Engineer: One lysine on a helix of the target stands out, with two phenylalanines and an aspartate of the binder gathered around it. The target is an AroM family protein from Gammaproteobacteria, possibly just one domain, and the binder is a nanobody.

The target sequence is: QVGVIVPVEELLTVQAQKWQILQKPPVFSLGNPIHDSEQKIIDAGKELLAKGADIIMLDCLGFNQRHRDLLQKQLDVPVLLSNVLIARLAAELLM

The starting nanobody is: QVQLQESGGGLVQAGGSLRLSCTTSGLTFSTVNNSWFRQAPGEEREFVGAILSSGGSTDYADSVKGRFTISRDNAKNTFYLQMNSLKTEDTAVYYCAALAYDADTSGRYKKYWGQGTQVTVSS

Co-folded model of the target and the binder:
Amino acid sequence: QVGVIVPVEELLTVQAQKWQILQKPPVFSLGNPIHDSEQKIIDAGKELLAKGADIIMLDCLGFNQRHRDLLQKQLDVPVLLSNVLIARLAAELLM
Amino acid sequence: QVQLQESGGGLVQAGGSLRLSCTTSGLTFSTVNNSWFRQAPGEEREFVGAILSSGGSTDYADSVKGRFTISRDNAKNTFYLQMNSLKTEDTAVYYCAALAYDADTSGRYKKYWGQGTQVTVSS
Repeated sequence: QVGVIVPVEELLTVQAQKWQILQKPPVFSLGNPIHDSEQKIIDAGKELLAKGADIIMLDCLGFNQRHRDLLQKQLDVPVLLSNVLIARLAAELLM
Repeated sequence: QVQLQESGGGLVQAGGSLRLSCTTSGLTFSTVNNSWFRQAPGEEREFVGAILSSGGSTDYADSVKGRFTISRDNAKNTFYLQMNSLKTEDTAVYYCAALAYDADTSGRYKKYWGQGTQVTVSS
């Protein structure tokens, strides 16, 4: 079960469309990497786990390694930055 | 040692009601997020609903909205799932889950599961 933290409510529809190719749609929570506190971001991750997420995706340009590390320290599931994963996949394919 | 124990399952006719209880021990109850999941034979476990520790906000799967209600009793360290207007498709094993801080082993918030209780809705 994929969980996605979305930075603002207005992006929920776009995010839902982005992930619609999955057999099991993601669960969502709100957490703004620019305007929300670190505790709010942690709480957004906890909400995803309560909804059954086994992996958390930080899929927005505003999320960085600090957010990933913050969540990974607190939560017992993988936390991924989508931009970093895309870059790593591209590097592997060019090898 | 963290324990979650469900009770209140059983056989009920369609249109009836049941209340499931989930009693917790070994947790700091005020910080726990509770969620309920169910699994019918041959199907994947599905989310039913959750009650969050902060503010007590709730969220429910569309299939149960308006029929199921989650509540908590802090004095008894217990979460409840009230199921009304039951349908035959609600037949499943129901699991209590808790997201709670595991200070003793991981130092992280971890998901804990009960053993499940059977709910059977007959036509």

How do they meet?

Analyst: That lysine is target Lys51, met by binder Phe37, Phe47 and Asp59, numbering sequentially along each chain rather than by an antibody scheme. The binder's CDR3 loop touches the same helix and runs alongside target Gln72 to Asp76. All structures and binding effects here are computed, not measured, and may be mistaken.

Engineer: Take the starting design as the template, meaning the best so far. What about p.Gly107Asp with p.Arg108Gln in CDR3?

Analyst: Gly107 grazes target Lys73. Arg108 hydrogen-bonds to the backbone of target Gln72, lies along Gln74 to Asp76 and forms a salt bridge with Asp76. The predicted effect is strongly negative, with no reliable bound arrangement. Removing a positive charge and adding a negative one near Asp76 may be responsible.

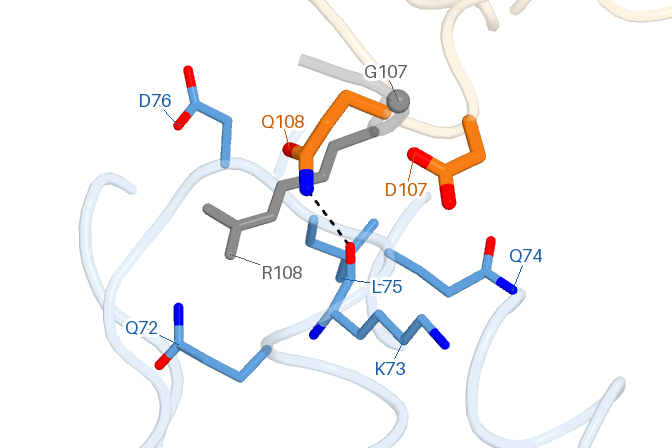
Binder p.Gly107Asp and p.Arg108Gln beside target Gln72 to Asp76, with old side chains gray, new ones orange and target residues blue. The close-ups each come from a single predicted structure, whose polar contacts are dashed; the text goes by what most predictions agree on, which may be fewer bonds.

Engineer: And p.Ser35Gly in CDR1 with p.Asp59Arg in CDR2?

Analyst: Ser35 hydrogen-bonds to the backbone of target Ala50, and Asp59 pairs with target Lys51. This mutant is predicted to bind far worse, and its placement is uncertain. Glycine lacks the hydroxyl and arginine would face a like charge, so either could contribute.

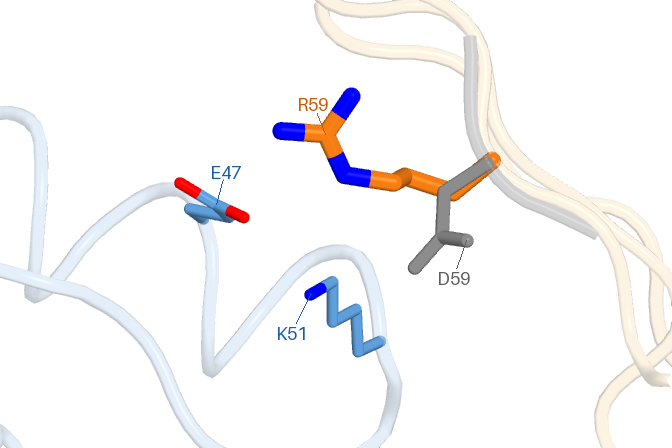
Binder p.Asp59Arg, overlaid on the template's pose, near target Glu47 and Lys51.

Engineer: What happens with p.Arg108Lys and p.Tyr109Trp?

Analyst: Arg108 has its bridge to target Asp76. Tyr109 hydrogen-bonds to target Lys46, rests against Lys46 and Leu75, and pairs backbone to backbone with Gln74 and Asp76. The combination is predicted to be beneficial and becomes the template. Lys108 loses the bridge but keeps the Gln72 bond and adds contact with target Lys73. Trp109 loses the Lys46 hydrogen bond but gains packing against Gln74, while binder Lys110 reaches Asp76. A closer fit may outweigh the lost polar contacts, though neither substitution is isolated.

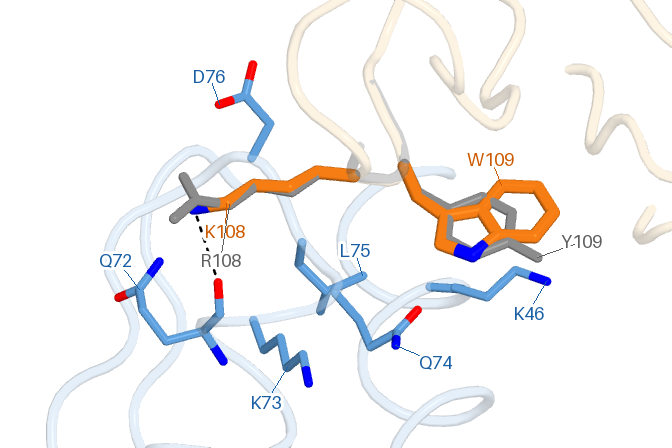
Binder p.Arg108Lys and p.Tyr109Trp with target Lys46 and Gln72 to Asp76.

Engineer: How does p.Leu99Ser in CDR3 fare?

Analyst: Leu99 sits against target Lys46 and Leu49. Serine is predicted to be very harmful, and no credible complex emerges. A small polar group probably cannot cover Leu49 and the hydrocarbon stem of Lys46.

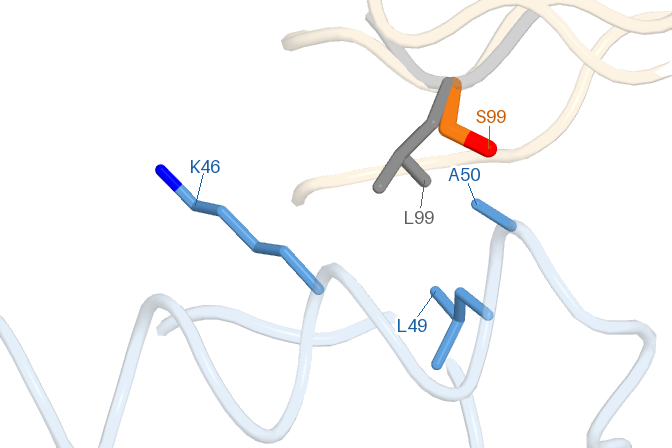
Binder p.Leu99Ser facing target Lys46, Leu49 and Ala50.

Engineer: And p.Leu99Gly with p.Lys108Gly?

Analyst: Leu99 covers that helix patch, and Lys108 follows target Gln72 to Asp76. The mutant is predicted to bind much more weakly, without a dependable pose. Losing both side chains probably strips away packing and loosens CDR3.

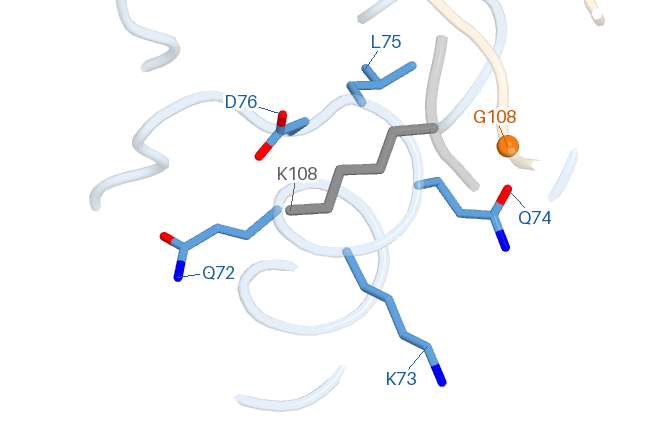
Binder p.Lys108Gly alongside target Gln72 to Asp76.

Engineer: What does p.Ser54Arg do in CDR2?

Analyst: Ser54 has no consistent target contact. The substitution is predicted to be neutral, so the template stays. Arginine only brushes target Asp43, apparently too lightly to matter.

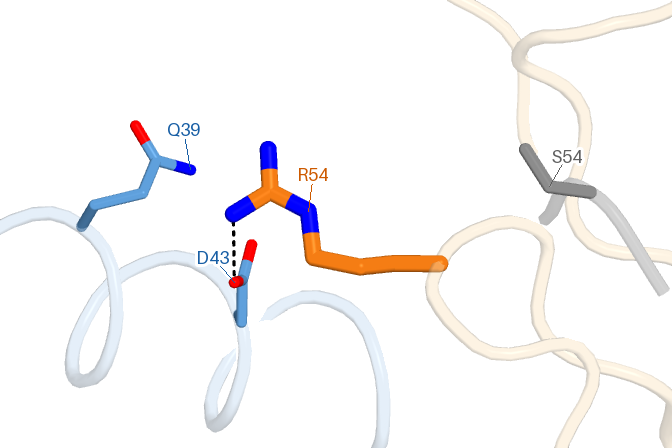
Binder p.Ser54Arg near target Gln39 and Asp43, with the template overlaid on the mutant's pose.

Engineer: Suppose p.Ser54Arg comes with p.Leu52Phe.

Analyst: Leu52, also in CDR2, leans on target Glu47, while Ser54 is free. This mutant is predicted to bind more tightly, and both substitutions enter the template. Phe52 spans target Glu47 and Lys51, and Arg54 forms a salt bridge with Asp43, although binder Trp109 loses its backbone bond to Asp76. Since arginine alone changes little, the ring likely makes the difference, perhaps by covering more helix and positioning Arg54.

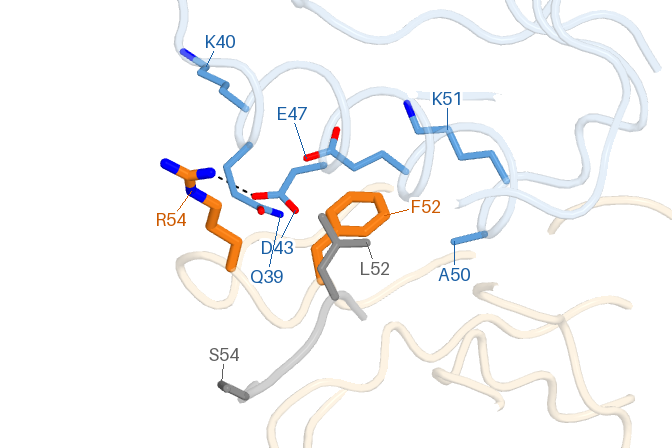
Binder p.Leu52Phe and p.Ser54Arg with target residues including Asp43, Glu47 and Lys51.

Engineer: How about p.Lys108Gln with p.Lys110Arg?

Analyst: Lys108 contacts target Gln72 to Asp76, and Lys110 touches Asp76. Here the predicted effect is negative. Gln108 hydrogen-bonds to the backbones of Gln72 and Leu75 but stops packing against Lys73 and Leu75, and Arg110 has no lasting contact. The added hydrogen bond seemingly cannot repay the lost packing and charge.

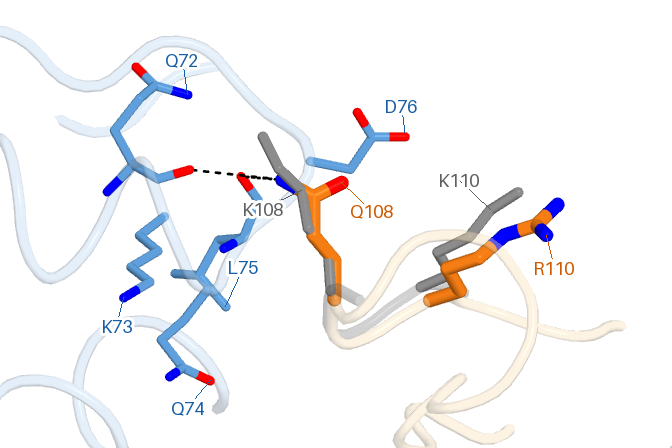
Binder p.Lys108Gln and p.Lys110Arg beside target Gln72 to Asp76.

Engineer: What if p.Arg54Ser and p.Trp109Tyr restore those starting residues?

Analyst: Arg54 bridges to target Asp43, and Trp109 lies against target Lys46, Gln74 and Leu75. The reversal is predicted to be harmless, but brings no gain, so the template keeps Arg54 and Trp109. Ser54 hydrogen-bonds to Asp43, and Tyr109 keeps the packing while bonding to Lys46. Both positions appear to accept either residue, unless opposing effects cancel.

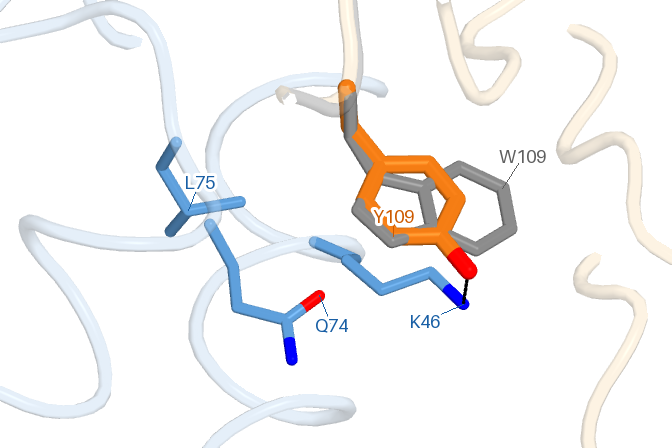
Binder p.Trp109Tyr against target Lys46, Gln74 and Leu75.

Engineer: And p.Ser35Tyr with p.Leu99Tyr?

Analyst: Ser35 bonds to the backbone of target Ala50, next to where Leu99 meets Lys46 and Leu49. The pair is predicted to be severely deleterious, leaving no convincing bound position. These rings are probably too bulky so close to the helix.

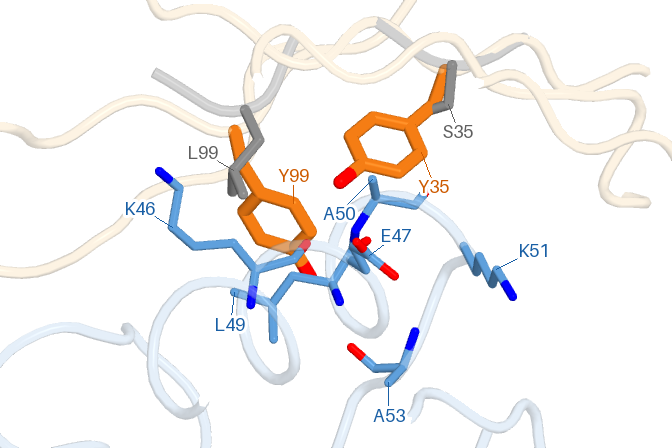
Binder p.Ser35Tyr and p.Leu99Tyr, overlaid on the template's pose, around target Lys46, Leu49, Ala50 and Lys51.

Engineer: What about p.Asn33Glu in CDR1 with p.Phe52Asn?

Analyst: Asn33 skims target Lys46, Glu47 and Ala50, while Phe52 covers Glu47 and Lys51. The mutant is predicted to bind worse. Glu33 gains a salt bridge to Lys46 and binder Trp109 regains its Asp76 backbone bond, but Asn52 loses steady contact. Binder Asp59 also stops packing against Lys51 and sits near the like-charged Glu47. Losing the ring plausibly costs more than the new bridge supplies.

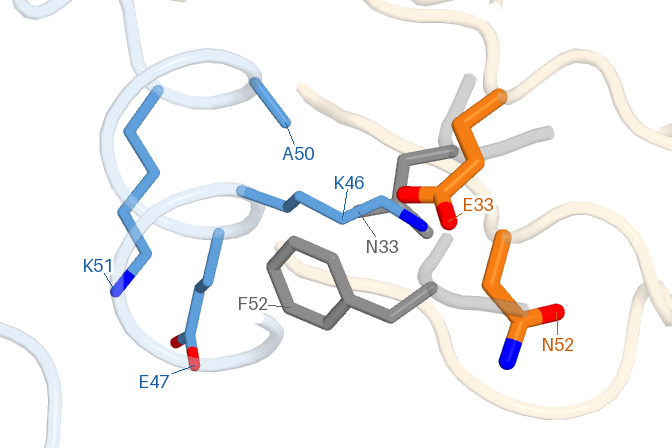
Binder p.Asn33Glu and p.Phe52Asn with target Lys46, Glu47, Ala50 and Lys51.

Engineer: How does p.Leu99Val compare?

Analyst: Leu99 still rests on target Lys46 and Leu49. Valine is predicted to be helpful and joins the template. It keeps both contacts and adds target Ala50, which binder Ser35 now also presses against, and Trp109 recovers its backbone bond to Asp76. A shorter side chain that remains hydrophobic may let the helix settle closer.

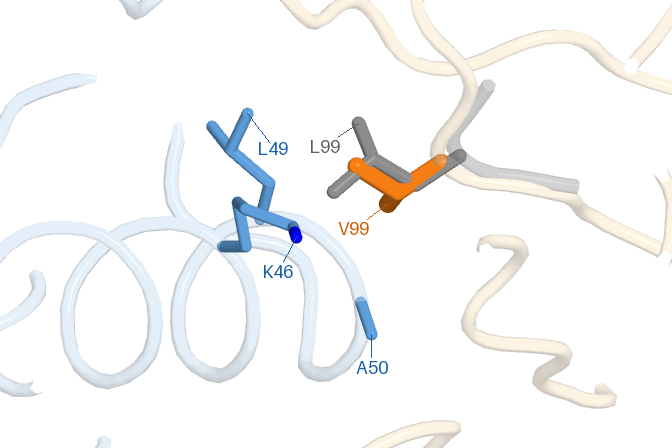
Binder p.Leu99Val facing target Lys46, Leu49 and Ala50.

Engineer: And p.Lys111Leu in CDR3?

Analyst: Lys111 hydrogen-bonds to the backbone of target Leu49. The predicted effect is large and negative. Leu111 makes no stable contact and the binder shifts, losing Asp59's packing against target Lys51 and the salt bridge that Arg54 makes with target Glu47 in this template. The lysine's amino group may help hold the orientation.

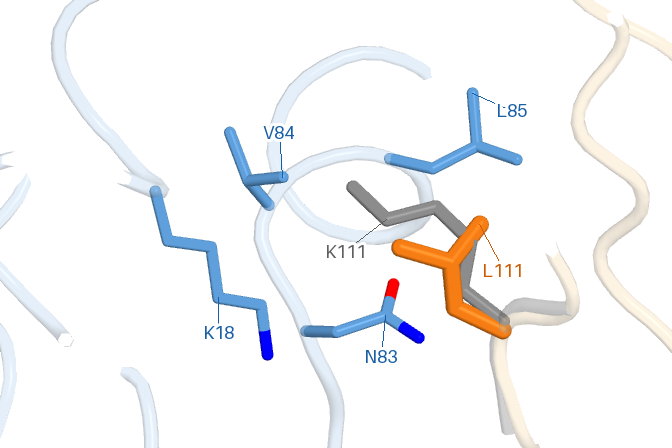
Binder p.Lys111Leu, with the template overlaid on the mutant's pose, and target Lys18, Asn83, Val84 and Leu85.

Engineer: What of p.Phe52Tyr with p.Lys111Asp?

Analyst: Phe52 now rests on target Glu47, and Lys111 has its Leu49 bond. This mutant is predicted to bind far more weakly and cannot be placed reliably. Aspartate cannot donate a hydrogen bond to a backbone carbonyl, which may matter, but tyrosine's share is unknown.

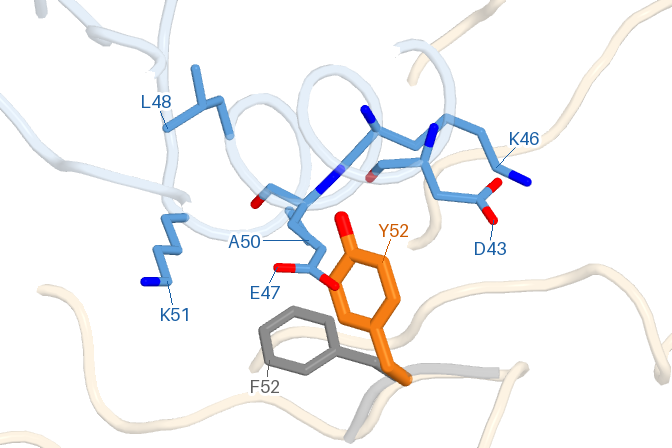
Binder p.Phe52Tyr, overlaid on the template's pose, near target Asp43, Glu47, Ala50 and Lys51.

Engineer: And p.Asp104Tyr with p.Lys111Leu?

Analyst: Asp104 in CDR3 has no regular target partner, while Lys111 bonds to target Leu49. Together they are predicted to be neutral, and the template is unchanged. Tyr104 finds no partner either, and Leu111 lightly touches target Leu49, Ala50 and Gly52. So the lysine's bond is not always needed, though the contacts do not explain why leucine is tolerated here.

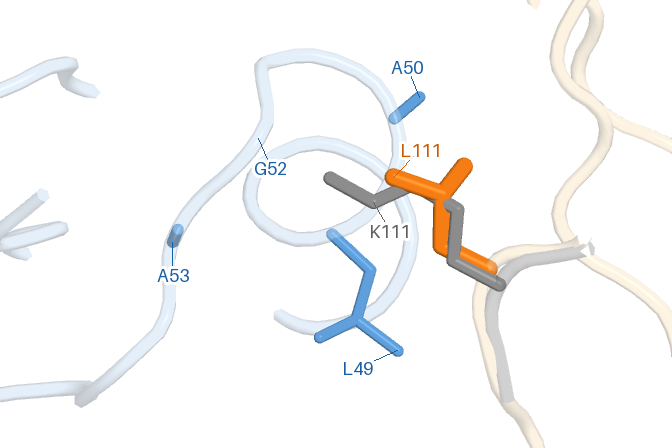
Binder p.Lys111Leu beside target Leu49, Ala50, Gly52 and Ala53.

Engineer: What about p.Ala103Tyr with p.Lys111Leu?

Analyst: Ala103, also in CDR3, makes no persistent contact, and Lys111 again starts bonded to target Leu49. The pair is predicted to be highly deleterious, with no trustworthy pose. That resembles leucine alone, so Tyr103 need not be the cause.

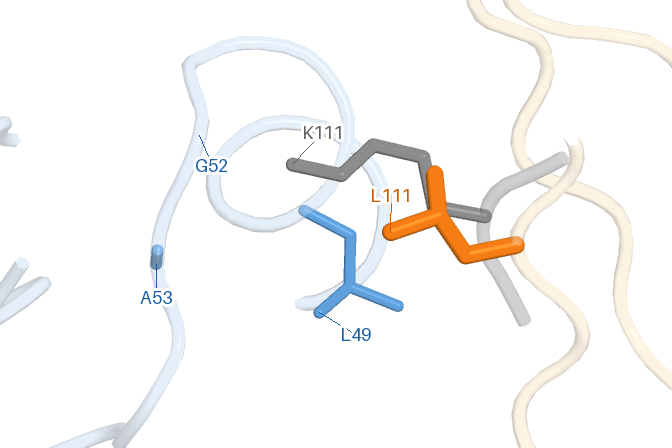
Binder p.Lys111Leu, overlaid on the template's pose, near target Leu49, Gly52 and Ala53.

Engineer: Which design comes out best overall?

Analyst: The one carrying p.Leu52Phe, p.Ser54Arg, p.Leu99Val, p.Arg108Lys and p.Tyr109Trp. It is predicted to bind far better than the start, with moderate confidence in its interface.

Its sequence is: QVQLQESGGGLVQAGGSLRLSCTTSGLTFSTVNNSWFRQAPGEEREFVGAIFSRGGSTDYADSVKGRFTISRDNAKNTFYLQMNSLKTEDTAVYYCAAVAYDADTSGKWKKYWGQGTQVTVSS

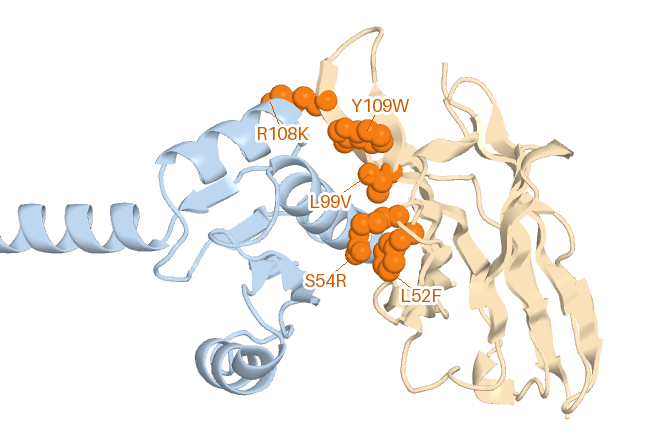
The whole final complex, with the target pale blue, the binder pale orange and side chains that differ from the start as orange spheres.

Engineer: So what does this target want from a binder?

Analyst: Along target Lys46 to Lys51, the predictions favor a close, largely hydrophobic fit: compact Val99, aromatic Phe52 and small, hydrogen-bonding Ser35, with Asp59 and framework Phe37 and Phe47 around Lys51. Along target Gln72 to Asp76, they favor long, positive Lys108, Lys110 beside Asp76, and tryptophan or tyrosine at binder position 109, whose backbone pairs with the target's. They generally favor keeping Lys111 for the backbone of target Leu49, while binder position 54 takes serine or arginine. They disfavor tiny, polar or bulky residues at 99, and combinations that reverse Asp59's charge, remove the positive charge at 108 or give up the ring at 52.